# Side-chain changes in a minibinder against the HKU1 macro domain

An exposed strand edge flanked by nonpolar side chains poses a double chemical problem: a partner must satisfy backbone hydrogen bonds while covering a greasy surface. Such a site, on the macro domain of human coronavirus HKU1 replicase polyprotein 1ab, was the target of a 71-residue minibinder. All structures and binding effects described here were computed, not measured.

Target sequence: ELAQLYGLCITPNVCFVKGDIINVARLVKADVIVNPANGHMLHGGGVAKAIAVAAGKKFSKETAAMVKSKGVCQVGDCYVSTGGKLCKTILNIVGPDARQDGRQSYVLLARAYKHLNNYDCCLSTLISAGIFSVPADVSLTYLLGVVDKQVILVSNNKEDFDIIQKCQITSV

Starting binder: MLIVDIEELVKYVKKEATLKELKEIFKDPEKLKKFIKKVFKKFGYSTEENEEFRVNYISLRNLLKRIFFGQ

Predicted structure:
């Protein structure tokens, strides 16, 4: 209890929700959802695939057309698209891959998170956590430090939940 | 930062109040505070009205408004 009171980060703009991202998006009626995209907008796996399936063909066609016309999206950048059937707007953000971007990962992660500040409330996962190999606690640290707009942070992974709880205890 | 399991939160709130009751609760600040304290107790949050309570209160209130009222 003391650790919970003391270790909880006083961050009025972030709320962590354990759940499936598509289920959460529908329950909270999310307007703006962050898609952890790759630069080619090939929504083939993980959260990106779930978002593309739920958003539907209009979303997939629009993001593919953006790559065709504007080129590959660079790490740290954001392609804003329709949310299709899922929501109003999807922020297709390319987070750094720690194994490829090395030390630049931290600067690029900050740049990636900065895009969320253009919107009143974003539903997001931890950018670059998981297959992009950025530790969840590092990604959370950058989210908390960079984003000052509202965020509903989602994960359905017990290990992410445990890491986030530990970061709250130690982030005072 | 408020941490909540969305399925458990929705399940508990639906058990404790109908949508009609929630509308009345959200109209009355004292009823809302009592209701949110009940949710906090269920999920292990302190109900001591300090700054942490205020932050978590605002987060939970806003989350419930989105879920149940589309706001």
């Amino acid at each position: 209890e003391l650790a919970q009171l003391y270790g909880l980060c006083i961050t009025p703009n972030v709320c962590f929700v354990k759940g499936d991202i598509i289920n959460v998006a529908r329950l909270v009626k999310a307007d703006v959802i962050v898609n952890p995209a790759n630069g080619h907008m090939l929504h083939g796996g993980g959260v990106a695939k779930a978002i593309a399936v739920a958003a539907g063909k209009k979303f997939s066609k629009e993001t593919a057309a953006m790559v065709k016309s504007k080129g590959v999206c660079q790490v740290g950048d954001c392609y804003v698209s329709t949310g299709g059937k899922l929501c109003k707007t999807i922020l297709n953000i390319v987070g750094p891959d720690a194994r490829q971007d090395g030390r630049q990962s931290y600067v690029l992660l900050a740049r990636a998170y900065k895009h969320l500040n253009n919107y009143d409330c974003c539903l997001s996962t931890l950018i670059s956590a998981g297959i992009f190999s950025v530790p969840a606690d590092v990604s959370l640290t950058y989210l908390l430090g960079v984003v000052d707009k509202q965020v509903i942070l989602v994960s359905n992974n017990k290990e992410d939940f445990d890491i986030i709880q530990k970061c709250q205890i130690t982030s005072v | 930062m408020l941490i909540v399991d969305i399925e458990e939160l929705v399940k508990y709130v639906k058990k404790e109040a109908t949508l009609k009751e929630l509308k009345e609760i959200f109209k009355d600040p004292e009823k809302l505070k009592k209701f949110i304290k009940k949710v906090f107790k269920k999920f292990g949050y302190s109900t001591e009205e300090n700054e942490e309570f205020r932050v978590n209160y605002i987060s939970l209130r806003n989350l419930l408004k989105r879920i149940f009222f589309g706001q």

In the starting model, the binder's first strand paired with the target strand around F16, while its first and fourth helices covered neighboring surface. Each step mutated the parent sequence, meaning the best design up to that point.

## 1. I3Q

Binder I3, in the first strand, lay against target F16, F161, Q165 and Q168. The predicted verdict on I3Q was probably poorer binding, and the parent sequence stayed.

Glutamine kept target F16 and Q168 but exchanged F161 and Q165 for K18 and I164. A polar amide may have suited this partly aromatic patch less well than isoleucine.

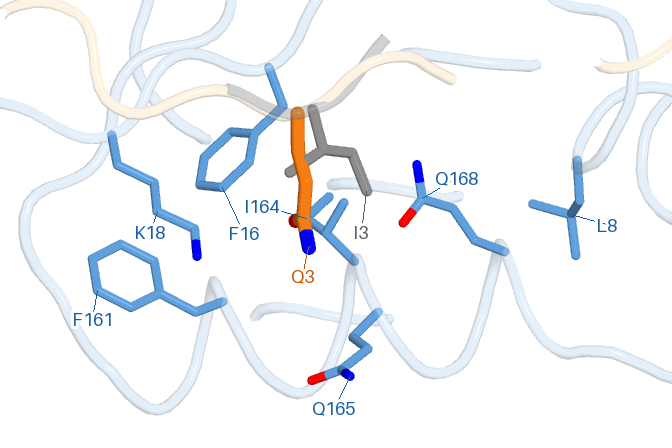
I3Q near target F16, F161 and Q168, with the old side chain gray, the new one orange and target residues blue. The close-ups each come from a single predicted structure, whose polar contacts are dashed; the text counts only contacts that most of the models share.

## 2. V55S

Binder V55, in the fourth helix, touched target loop residues T11 and P12. The modelled affinity of V55S came out slightly ahead of the parent sequence, and the mutation was carried forward.

Serine retained target P12, while binder S59 gained a hydrogen bond to that proline's backbone and binder E51 reached target I10. The smaller side chain perhaps let the helix settle against the loop.

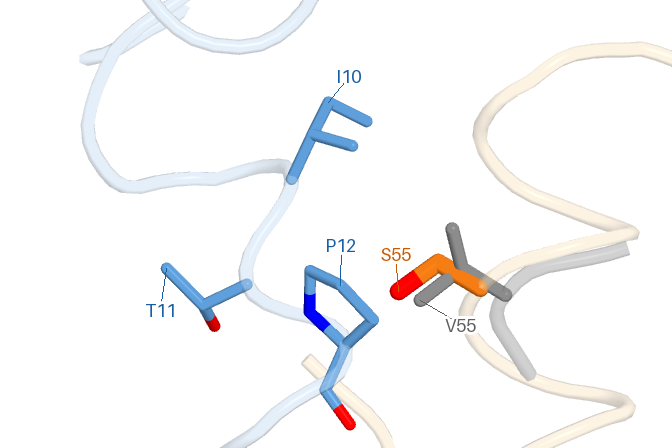
V55S beside target I10, T11 and P12.

## 3. R66Y

Binder R66, in the fourth helix, hydrogen-bonded to the backbone of target V28 and K29 and rested on V28 and C121. In the model, R66Y left the binder about as sticky toward the target as before, and it was not adopted.

Tyrosine met target C121 and I152 without those hydrogen bonds. Its nonpolar contact may have offset the lost polar ones.

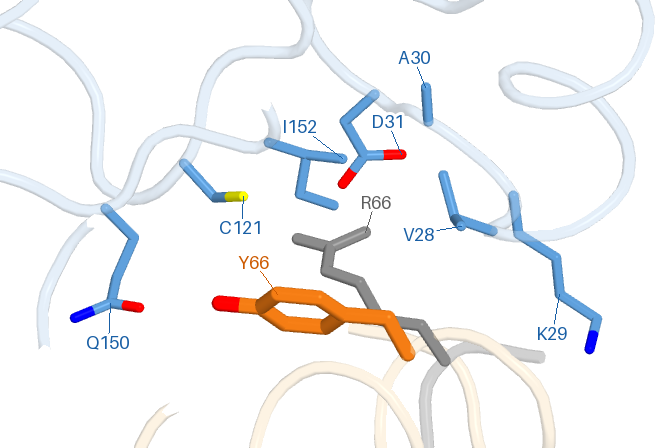
R66Y with target V28, K29, C121 and I152.

## 4. I6L

Binder I6, in the first helix, contacted target V17, V24 and L27 and shared a backbone hydrogen bond with K18. The calculation for I6L returned essentially unaltered binding, so isoleucine stayed.

Leucine preserved these interactions and added target V28, while binder R66 lost its packing against target V28 and C121. The two isomers apparently served this hydrophobic patch similarly.

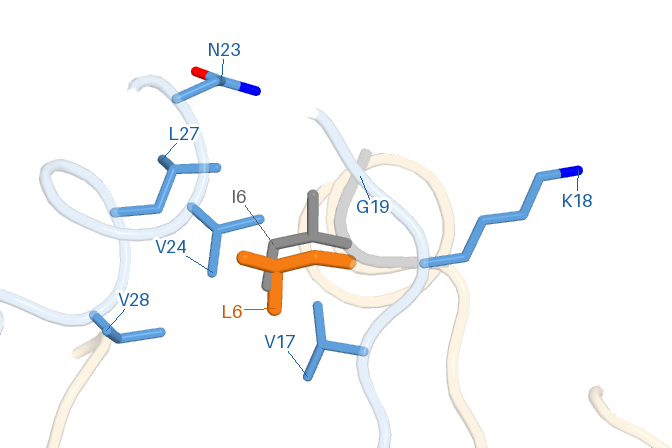
I6L among target V17, V24, L27 and V28.

## 5. V4K and R66L

Binder loop residue V4 touched target V17 and paired through its backbone with F16 and K18. Binder R66 engaged target V28, K29 and C121. For V4K with R66L, the predicted result was a gain in binding over the parent sequence, and both were kept.

K4 only grazed target K18 and Q165, while L66 rested on target V28. The binder's strand pairing shifted, with M1 now bonding to the backbone of target F16 and L2 contacting target F16 and F161. Either this rearrangement or the nonpolar leucine could have helped, but neither mutation was tested alone.

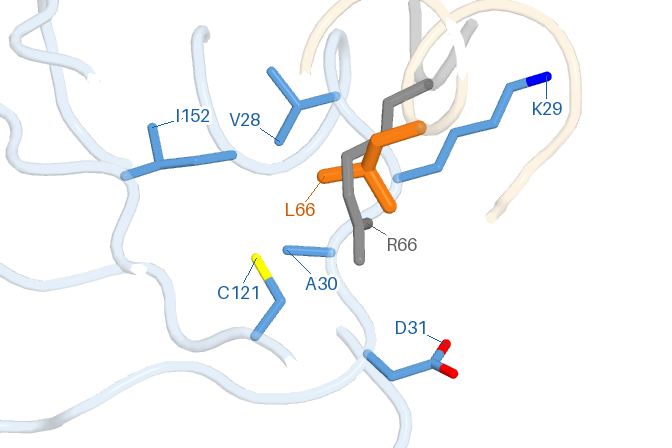
R66L near target V28, K29 and C121.

## 6. S59V

Binder S59, in the fourth helix, hydrogen-bonded to the backbone of target P12. The computed verdict on S59V was poorer binding, and serine was retained.

Valine touched target P12 and C15 but had no hydroxyl to donate a bond. That loss probably outweighed the new contacts formed here and elsewhere.

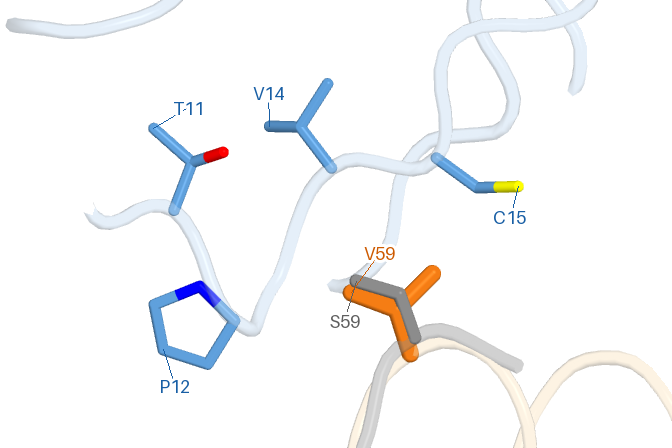
S59V beside target P12, V14 and C15.

## 7. I58Q

Binder I58, also in the fourth helix, leaned on target P12. The predicted affinity of I58Q fell behind that of the parent sequence, which stood.

Glutamine still reached the proline, although binder E51 lost contact with target I10. A branched hydrocarbon was plausibly a better partner than an amide for the nonpolar ring.

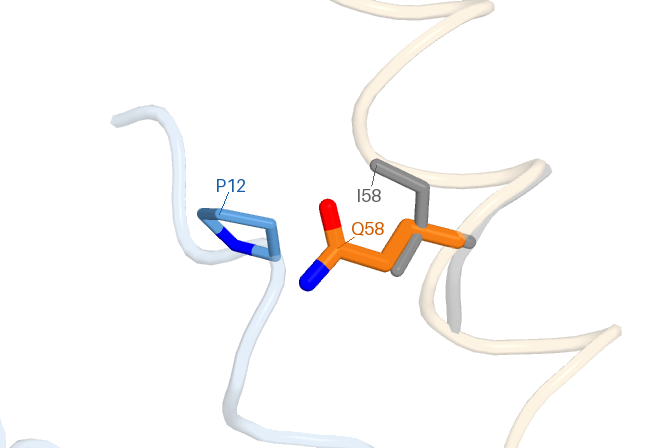
I58Q next to target P12.

## 8. M1L and I67L

Binder M1 paired with the backbone of target F16, and binder I67, in the fourth helix, touched target V28. Together, M1L and I67L made the modelled binder neither appreciably more nor less sticky, and they were set aside.

L1 preserved the pairing and added target C15, while L67 spanned target L27 and V28. Binder L66 lost its contact with that valine. These conservative exchanges seemingly left the essential chemistry intact.

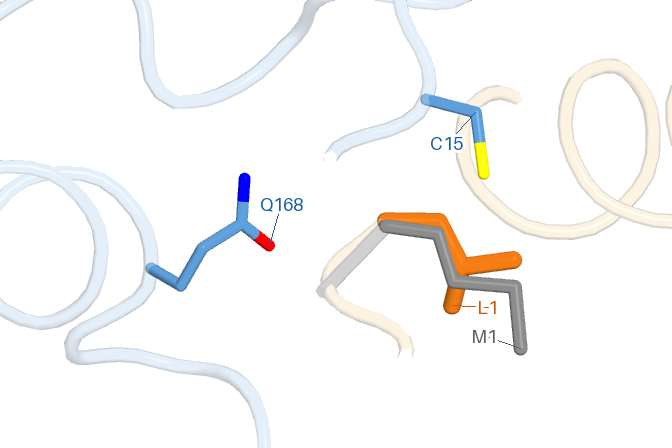
M1L with target C15 and Q168.

## 9. M1Y and L2M

In the binder's first strand, M1 bonded to the backbone of target F16, and L2 lay against target F16 and F161. The calculation for M1Y with L2M returned severely impaired binding, and the pair was discarded.

The binder could no longer be placed reliably, so contacts offered no explanation. A bulky ring or a more flexible neighbor might have disturbed the strand, but their effects could not be separated.

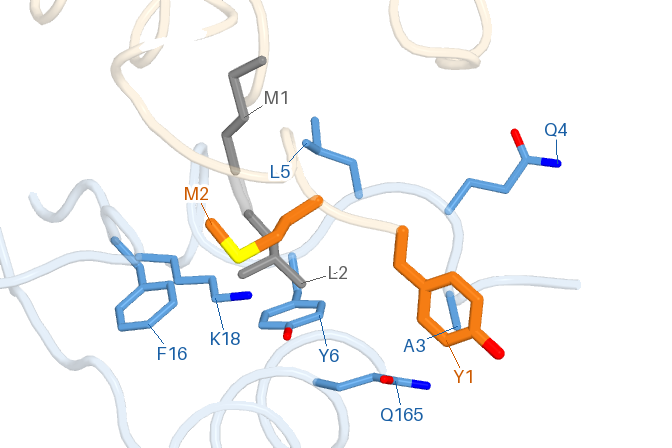
M1Y and L2M, with the old binder superposed on the new pose, near target Y6, F16 and K18.

## 10. N62Q

Binder N62, in the fourth helix, touched and hydrogen-bonded to target Q150. For N62Q, the predicted result was a loss of binding relative to the parent sequence, so asparagine remained.

Glutamine kept the contact but not the hydrogen bond. Its extra methylene may have made it a poorer fit for the space.

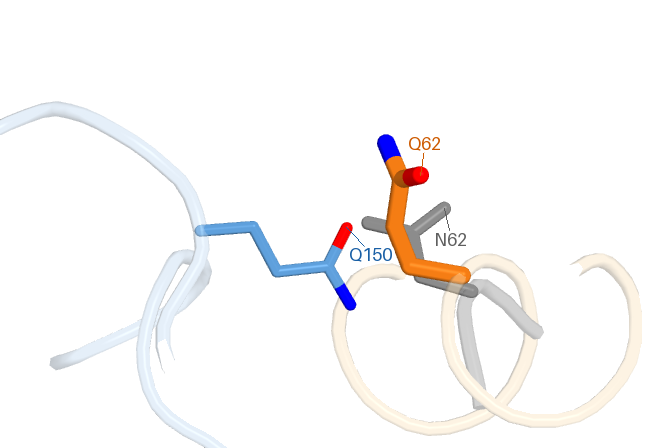
N62Q beside target Q150.

## 11. L66M and I67M

Binder L66 and I67 both rested on target V28. The computed verdict on L66M with I67M was largely unaffected binding, and neither was adopted.

Both methionines kept that contact, and M66 also reached target C121 and I152. Gains may have been balanced by losses elsewhere, including contacts at target I10 and P12.

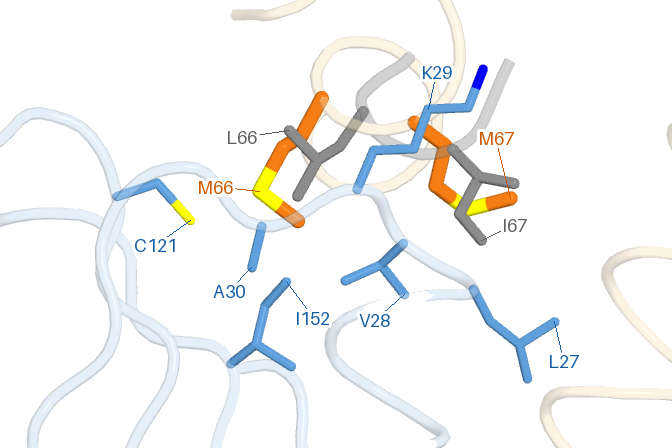
L66M and I67M around target V28, C121 and I152.

## 12. I67R

Binder I67 lay against V28 on a target helix. The expected affinity of I67R came out far behind the parent sequence, which was retained.

No dependable bound arrangement emerged. Because leucine and methionine had been tolerated here in paired mutations, placing a charge against a nonpolar surface was a likely cause.

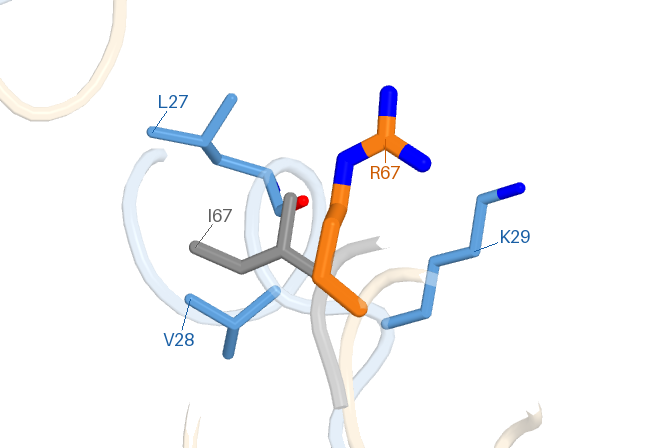
I67R near target L27, V28 and K29.

## 13. E52I

Binder E52, in the fourth helix, made only glancing contact with target I10 and I169. In the model, E52I rendered the binder stickier toward the target, and it entered the parent sequence.

Isoleucine merely brushed target I10 and S171, so direct contacts did not explain the gain. Removing a charge near nonpolar residues may have lowered the cost of shedding water.

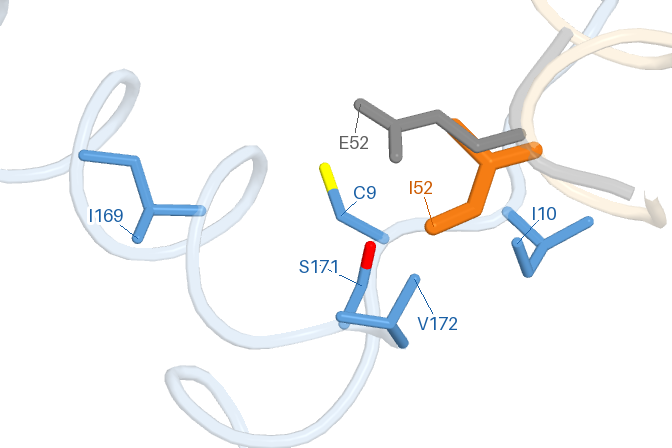
E52I with target I10, I169 and S171.

## 14. N62L

In the new parent sequence, binder N62 only skimmed target Q150. The calculation for N62L returned greatly impaired binding, and the mutation was rejected.

The variant's placement was uncertain, and the faint original contact did not account for so large a loss. With glutamine also disfavored, this position appeared to need both small size and polarity.

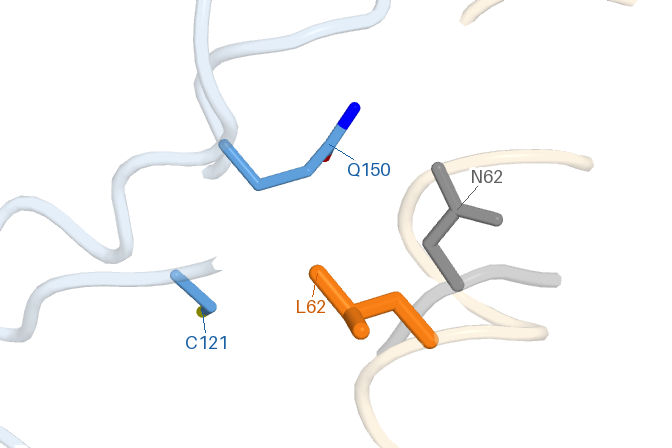
N62L near target C121 and Q150.

## The resulting design and the target's preferences

The best design came from step 13 and carried V4K, E52I, V55S and R66L. It was predicted to bind far better than the start, with a confidently modelled interface.

Final binder: MLIKDIEELVKYVKKEATLKELKEIFKDPEKLKKFIKKVFKKFGYSTEENEIFRSNYISLRNLLKLIFFGQ

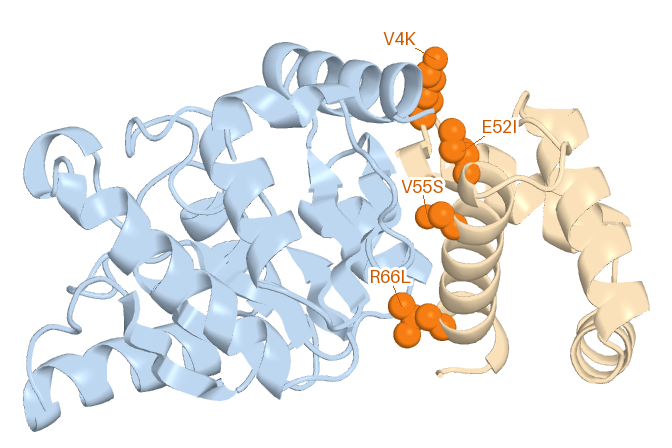
The final complex, with the target pale blue, the binder pale orange and side chains differing from the start as orange spheres.

The predictions favored a binder strand whose positions 1 and 3 paired with the backbone of target V14, F16 and K18, with leucine at position 2 covering target F16 and F161. Aliphatic side chains suited binder positions 3, 6 and 10, against target V17 and L27, as well as 58 against target P12, 63 against target I152, and 67 against target V28. Binder position 66 ended as leucine but appeared more permissive.

The models also favored small polar residues along the fourth helix: serines at 55 and 59, bonding to the backbone of target T11 and P12, and asparagine at binder position 62. At the peripheral position 52, they preferred isoleucine to glutamate. The changes they most disfavored were arginine at 67, leucine at 62 and the M1Y and L2M pair, followed by valine at 59 and glutamine at 58, 62 and probably 3.